Changing a minibinder against an ArcR family regulator

The target is an ArcR family transcriptional regulator from Lactobacillus: MHNPEQCLSKVEIFKTLPHEIKEKLVSTSKHQQHYHAGSLIKRADEDSGLIVIDQGKAKVFSLDEDGNEVVLNILKMGEIEGEGELFGESKTNTWIEALEETAVCSIDRDKFQNFLQDNPGVAIKLLNNFGEKIVQIQRHEVLKSAFSAKERIWEYLKDQSIAQGQKEIILTLKKKDLAAYLGISAETFSRQLKVLEKEGRLKVKGRKIELKEKSV

The starting minibinder is: NFNDDDDDDDEETIEILEEANELLEEIKDLKKMGEEALKNGDDDVKEFIEKAIDAFGKPLKLIRKAKAR

Predicted starting complex, target first:
């Protein structure tokens, strides 16, 4: 069963747009475009737009100087290609070929850009969405590069203590989900939490963690 | 601090953070331009949209780069 709005929601930057905006955005798209195995979905200089794999599988490739195929990516159901071209980024000089019976949704670059001219408030909302995602990237990169696993856990707990206004923190996420957010394995999270407890920096009390901040 | 693999990660992290800072400033300026354009009318809206579209590709590149790590 195909739902045009659901197909567009697979595009990260559109995902959080209001329902009414997504409905209007559907006008820039084509849905249920079918291709047999071996058919070209996109030629290198043909489409400047976005392609979403709704069903099936496709390869993205370029040609080297000898004309040999260089496979750059394999797209599965739910995966996308051409986001940058939709927004004016230079063409990638790539082909997309169906590897099996494949259905795609596509968004035409010119129709999308005309849509933004007619709905400039949407462009502002997209800028906000990009900004929020970039801030998330900054936070993750700082945590990954500046802190050991132990220190990442400690800084997170300190932030939670400030946010909750108390030294005794109630964890609202499962420990495995929190570990994933911090970019570490669940096993590493458990080990480093025990290390922090052994160091006297915190005490685990079931589902609560009490911070024991020391001056030294 | 880290082995050879960690050196490559540190360099890429610095590049990502620098690019993120540049993009956030550009987004901030464009958002302000867009809010003014909505007040002022068609010519300003056209200019805003042209600049916004030109800018959107850069965050997408950064997002994909960060996800690949």
């Amino acid at each position: 069963m195909h739902n045009p709005e659901q197909c567009l929601s697979k595009v990260e930057i559109f995902k959080t747009l209001p329902h009414e905006i997504k409905e209007k955005l559907v006008s820039t798209s084509k849905h249920q475009q079918h291709y047999h195995a071996g058919s070209l979905i996109k030629r290198a200089d043909e489409d400047s737009g976005l392609i979403v794999i709704d069903q099936g599988k496709a390869k993205v490739f370029s040609l080297d100087e000898d004309g040999n195929e260089v496979v750059l990516n394999i797209l599965k159901m739910g995966e996308i290609e051409g986001e940058g071209e939709l927004f004016g980024e230079s063409k990638t000089n790539t082909w997309i070929e169906a590897l099996e019976e494949t259905a795609v949704c596509s968004i035409d670059r010119d129709k999308f850009q005309n849509f933004l001219q007619d709905n400039p408030g949407v462009a502002i909302k997209l800028l906000n969405n990009f900004g929020e995602k970039i801030v998330q990237i900054q936070r993750h990169e700082v945590l990954k590069s500046a802190f050991s696993a132990k220190e990442r856990i400690w800084e997170y707990l300190k932030d939670q203590s400030i946010a909750q206004g108390q030294k005794e923190i109630i964890l609202t996420l499962k420990k495995k989900d929190l570990a994933a957010y911090l970019g570490i394995s669940a096993e590493t999270f458990s080990r480093q939490l025990k290390v922090l407890e052994k160091e006297g920096r915190l005490k685990v009390k079931g589902r609560k963690i009490e911070l024991k901040e020391k001056s030294v | 601090n880290f082995n050879d693999d960690d050196d490559d990660d540190d360099e890429e992290t610095i590049e990502i953070l620098e690019e993120a800072n540049e993009l956030l400033e550009e987004i901030k300026d464009l958002k302000k331009m867009g809010e003014e354009a909505l007040k002022n009318g068609d010519d300003d809206v056209k200019e805003f949209i042209e600049k916004a579209i030109d800018a959107f590709g850069k965050p997408l590149k950064l997002i994909r780069k960060a996800k690949a790590r």

Every structure and binding outcome here is a computed prediction, and none has been measured.

The first variant is K31→L, in the binder's first helix, where lysine hydrogen-bonds to target N128. The change is a predicted gain for binding. Leucine gives up that bond but lies against both L127 and N128 of the target, and the binder settles differently. A nonpolar side chain probably suits L127 better. This variant becomes the parent, the design on which further changes are made.

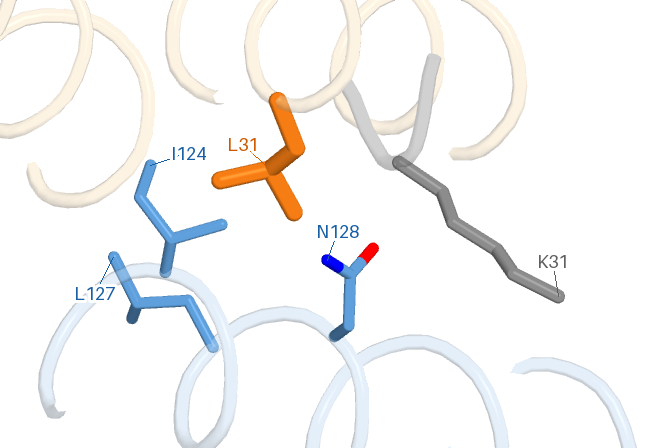
K31→L beside target I124, L127 and N128, with the old side chain gray, the new one orange and target residues blue. Each close-up shows one of several predicted models, with close polar atoms joined by dashes; the description keeps to bonds found in a majority of the models.

K67→H changes a second-helix lysine resting against target E141. The variant is predicted to bind worse. Histidine hydrogen-bonds to E141 and reaches target V70 and L72, but the binder moves and its I53 leaves target Q113 and L116. Local gains may be outweighed by losses farther along the helix.

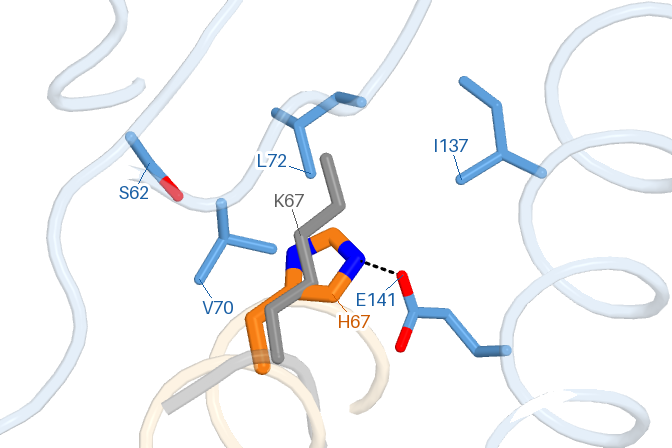
K67→H near target V70, L72 and E141, with the parent laid onto the new pose.

In N1→S + L60→D, the binder's N1 has no stable contact, while its second-helix L60 touches target E83, G84 and I134. Relative to the parent, this is a far poorer binder in the model. S1 stays uninvolved and D60 keeps only G84. A negative charge near E83, replacing a nonpolar contact, is the likelier cause.

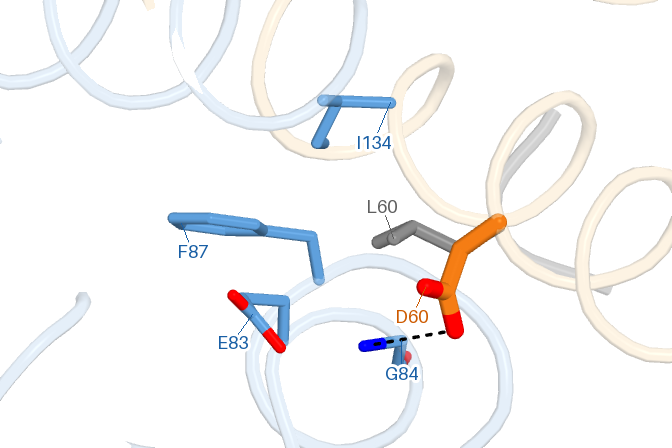
L60→D among target E83, G84, F87 and I134.

D10→K + L60→D pairs the same leucine replacement with a change to a first-helix aspartate that grazes target S145. The modelled grip is much weaker. K10 rests against S145, the binder shifts, and D60 again touches only G84. Two large losses sharing L60→D implicate it, though it is never tried alone.

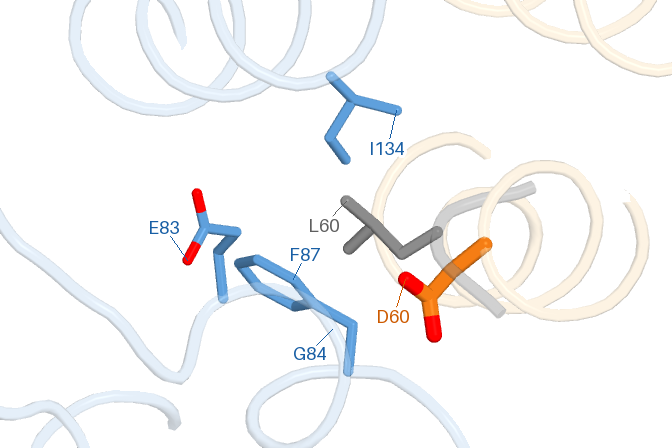
L60→D, from the variant with D10→K, near target E83, G84, F87 and I134.

R64→F replaces a second-helix arginine that forms a salt bridge with target E89 and hydrogen-bonds to the backbone of target T92. Predicted affinity stays about the same. Phenylalanine lies against target L72 and T94 instead, apparently an even trade of polar bonds for nonpolar contact. The parent is kept.

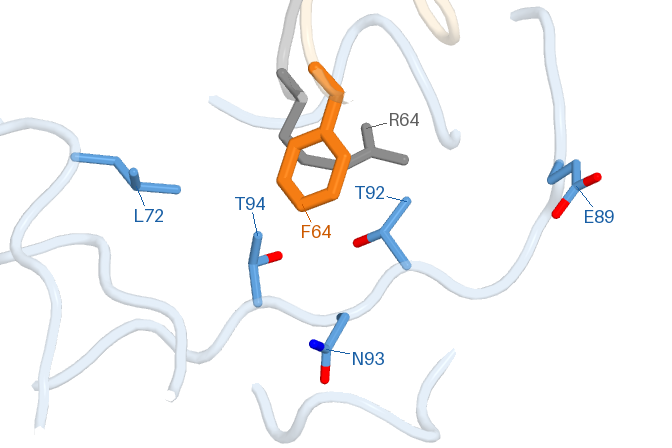
R64→F near target L72, E89, T92 and T94.

E50→T alters a second-helix glutamate that only brushes target Q117. The prediction is essentially unchanged from the parent. Threonine hydrogen-bonds to Q117, but a bond at the edge of an interface may be worth little more than the bonds to water it replaces.

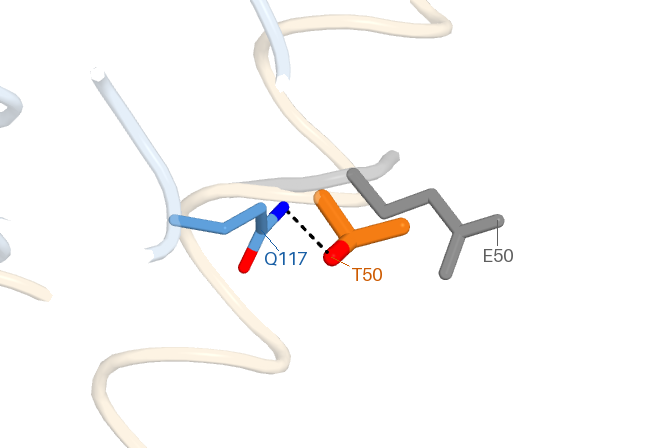
E50→T beside target Q117.

I53→V + A68→G trims two second-helix residues: I53 touches target Q113, L116 and L127, and A68 skims target S62, V70 and L72. The pair is a predicted loss for binding. The binder shifts, valine touches target F87 and L127, and glycine makes no lasting contact. Either reduced bulk or glycine's tendency to loosen helices could be responsible.

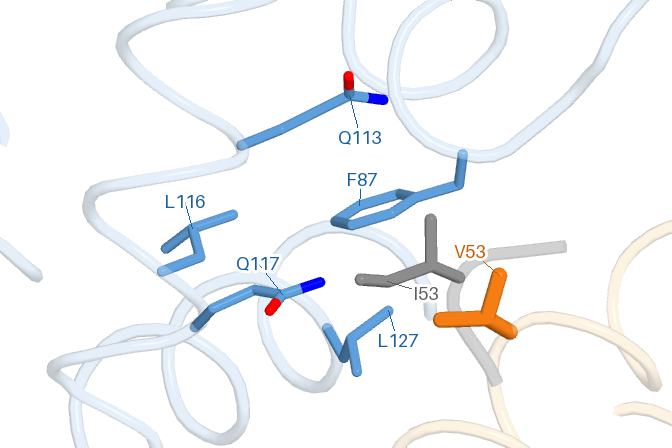
I53→V among target F87, Q113, L116 and L127.

L17→R replaces a first-helix leucine that lies against target E141 and V142 and hydrogen-bonds through its backbone to target Q138. The variant is expected to bind far worse. The binder moves, and arginine retains only E141, without forming a salt bridge. The site seems to value leucine's fit over a complementary charge.

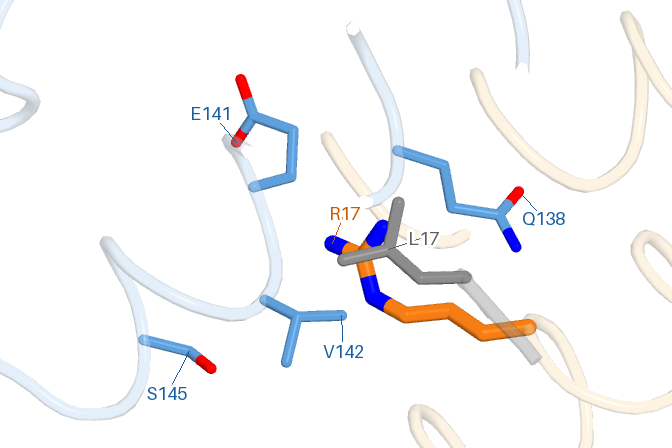
L17→R near target Q138, E141 and V142.

E35→L changes a first-helix glutamate in marginal contact with target I124. Relative to the parent, the result is predicted to be a much poorer binder. The model cannot place it reliably on the target, so no new contacts can be read, and the slight original contact does not explain the loss.

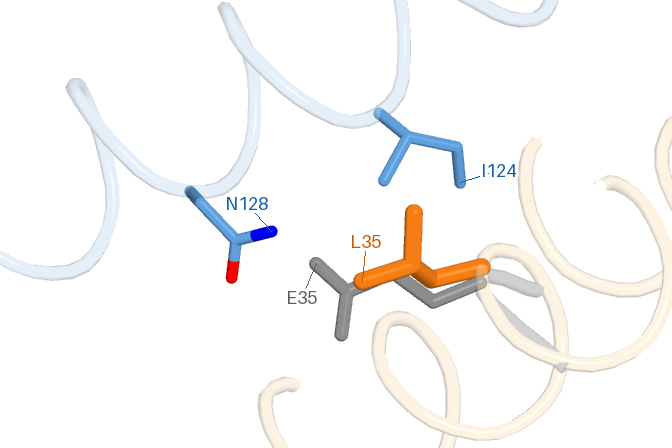
E35→L near target I124 and N128, with the variant laid onto the parent's pose.

L31→F enlarges the binder leucine lying against target L127 and N128. The computed grip is far weaker. Phenylalanine touches target F87, L116, A123, I124 and L127, but the binder is repositioned and its L17 loses target Q138, E141 and V142. The ring probably cannot fit without upsetting the rest of the interface.

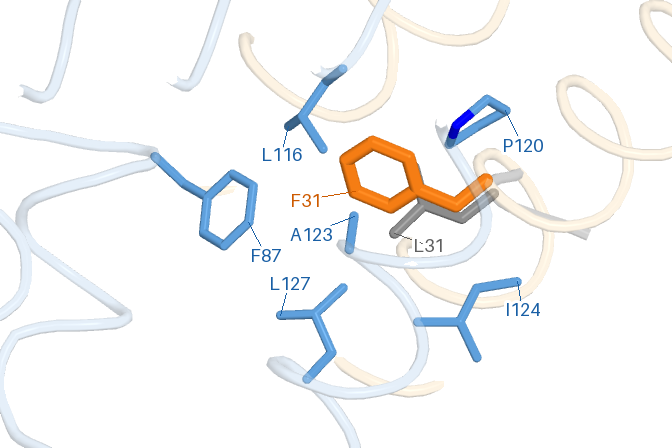
L31→F among target F87, L116, I124 and L127, with the parent laid onto the new pose.

K61→Q + R64→F replaces two second-helix residues that each form a salt bridge with target E89. Predicted affinity holds roughly steady. Q61 has no regular partner, while F64 meets target L72, T92 and T94. Since R64→F alone is also neutral, the lysine's bridge appears dispensable.

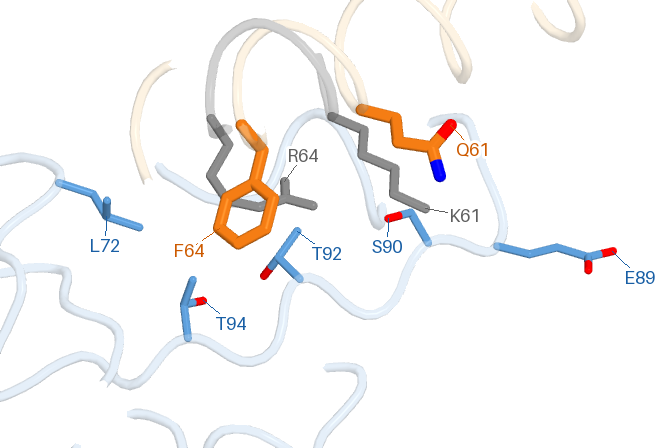
K61→Q + R64→F near target L72, E89, T92 and T94.

F56→Y adds a hydroxyl to a second-helix ring surrounded by target F87, L127, F130, G131 and I134. The model rates this a regression from the parent. Tyrosine hydrogen-bonds to the backbone of L127 and G131 but loses F87 and I134 as the binder shifts. Accommodating a polar group seems to spoil a close nonpolar fit.

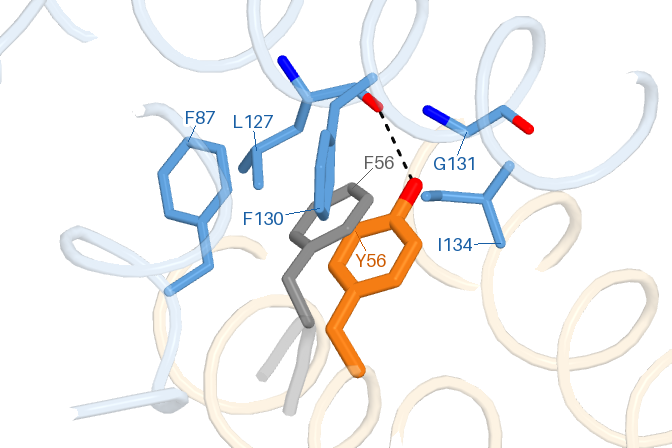
F56→Y among target F87, L127, F130, G131 and I134.

R64→F + A68→M changes the binder arginine paired with target E89 and the alanine skimming target S62, V70 and L72. Together they are a predicted gain for binding. F64 lies against target S62, L72 and T94, and M68 against S62 and V70, covering a patch of the target's strands. Because R64→F alone is neutral, the longer reach of methionine likely makes the difference, though it may need the phenylalanine beside it. This variant becomes the parent.

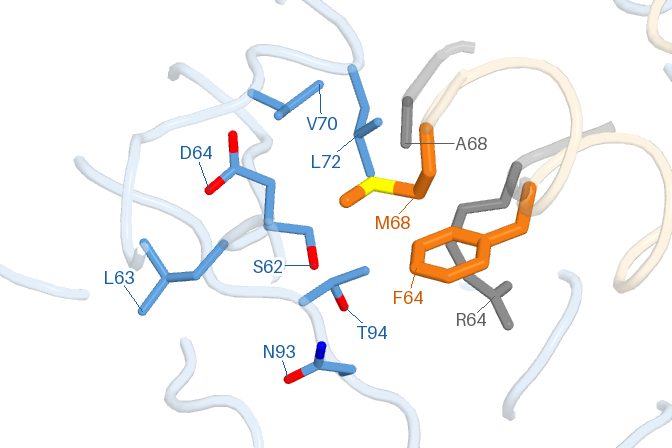
R64→F + A68→M near target S62, V70, L72 and T94.

F56→W enlarges the binder's ring amid target F87, L127, F130, G131 and I134. The variant is predicted to bind worse. Tryptophan touches all the same residues, so the contacts offer no explanation, though it may be too bulky for the space.

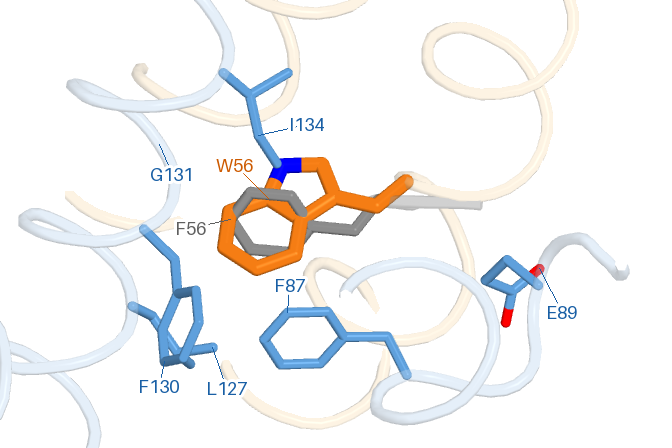
F56→W among target F87, L127, F130, G131 and I134.

L17→V shortens the binder leucine that meets target Q138, E141 and V142. Relative to the parent, this is a far poorer binder in the prediction. Valine loses E141 and the backbone bond to Q138, and binder L24 leaves target V135. Its shorter reach and weaker helix preference may both matter.

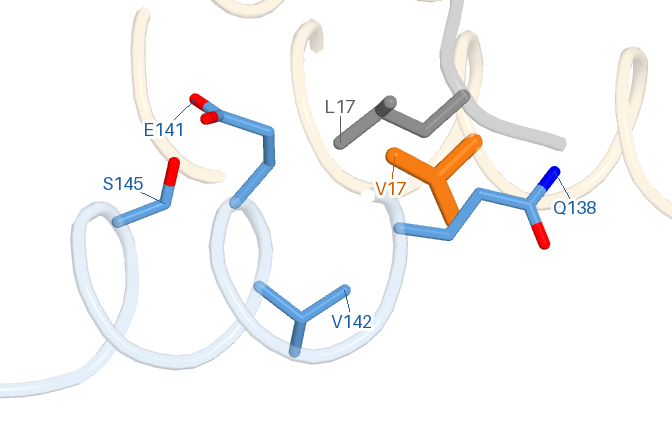
L17→V near target Q138, E141 and V142.

In I53→Q + L60→S, binder I53 starts against target Q113, L116 and L127, and binder L60 against target E83, F87 and I134. The modelled grip is much weaker. Glutamine touches F87 and L127, while serine trades its old neighbors for a hydrogen bond to target E89. Losing nonpolar surface is the likely cost, but the two changes cannot be separated.

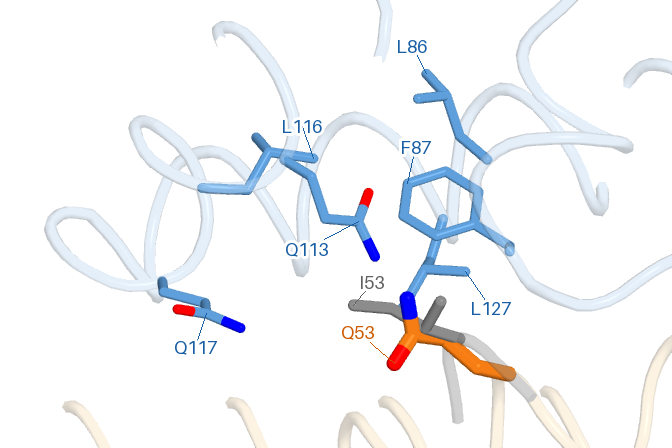
I53→Q among target F87, Q113, L116 and L127.

L17→I + E35→D alters the binder leucine against target Q138, E141 and V142 and the glutamate grazing target I124. Predicted affinity falls sharply. Both new residues keep the old contacts, although binder L24 and I53 lose some of theirs, so the cause is unclear. Isoleucine and aspartate are both less suited to helices than the residues they replace, which may contribute.

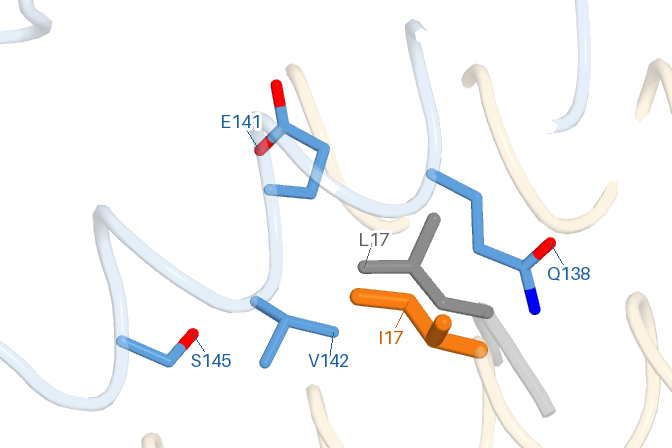
L17→I near target Q138, E141 and V142.

F56→L + M68→Y changes the binder ring amid target F87, L127, F130, G131 and I134, and the methionine on target S62 and V70. The prediction is a large regression from the parent. Leucine retains only F130, and tyrosine touches target D64 instead of S62 and V70. Both sites lose their fit, so either could drive the loss.

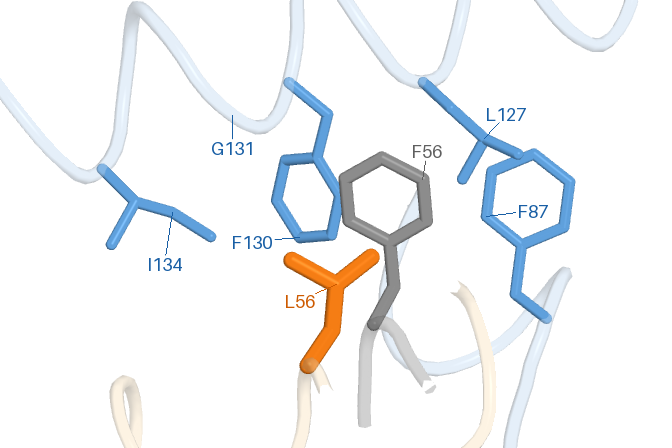
F56→L among target F87, L127, F130, G131 and I134.

The best design carries K31→L + R64→F + A68→M and is predicted to bind far better than the start, with a confidently modelled interface: NFNDDDDDDDEETIEILEEANELLEEIKDLLKMGEEALKNGDDDVKEFIEKAIDAFGKPLKLIFKAKMR

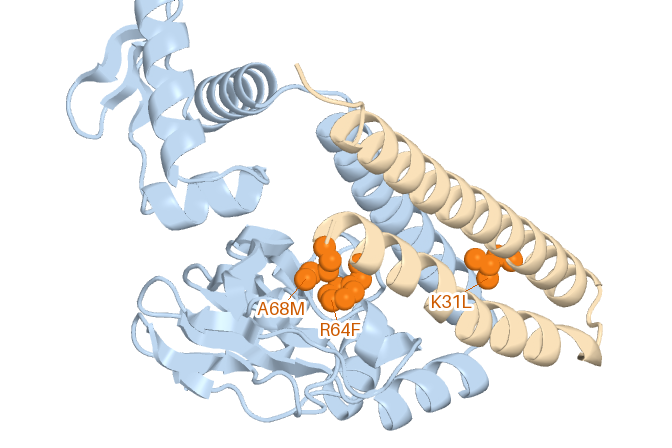
The final complex, with the target pale blue, the binder pale orange and the changed side chains as orange spheres.

The predictions favor closely fitted nonpolar side chains along both binder helices. On the first, they favor leucine at 17, against target Q138, E141 and V142, and leucine at 31, against target L127 and N128. On the second, phenylalanine at 56 best suits the pocket around target F87, L127, F130 and I134. Its flanking I53 and L60 look worth keeping, though they are only changed in pairs. Phenylalanine at 64 with methionine at 68 extends the interface onto target S62, V70, L72 and T94.

The predictions disfavor arginine or valine at binder position 17, a ring at 31, tyrosine or tryptophan at 56, histidine at 67 and, less certainly, small polar residues at 60. Binder E35 is best left alone despite its slight contact. The salt bridges to target E89 appear replaceable, and new hydrogen bonds bring no predicted gain in these variants, so matching the target's shape takes priority.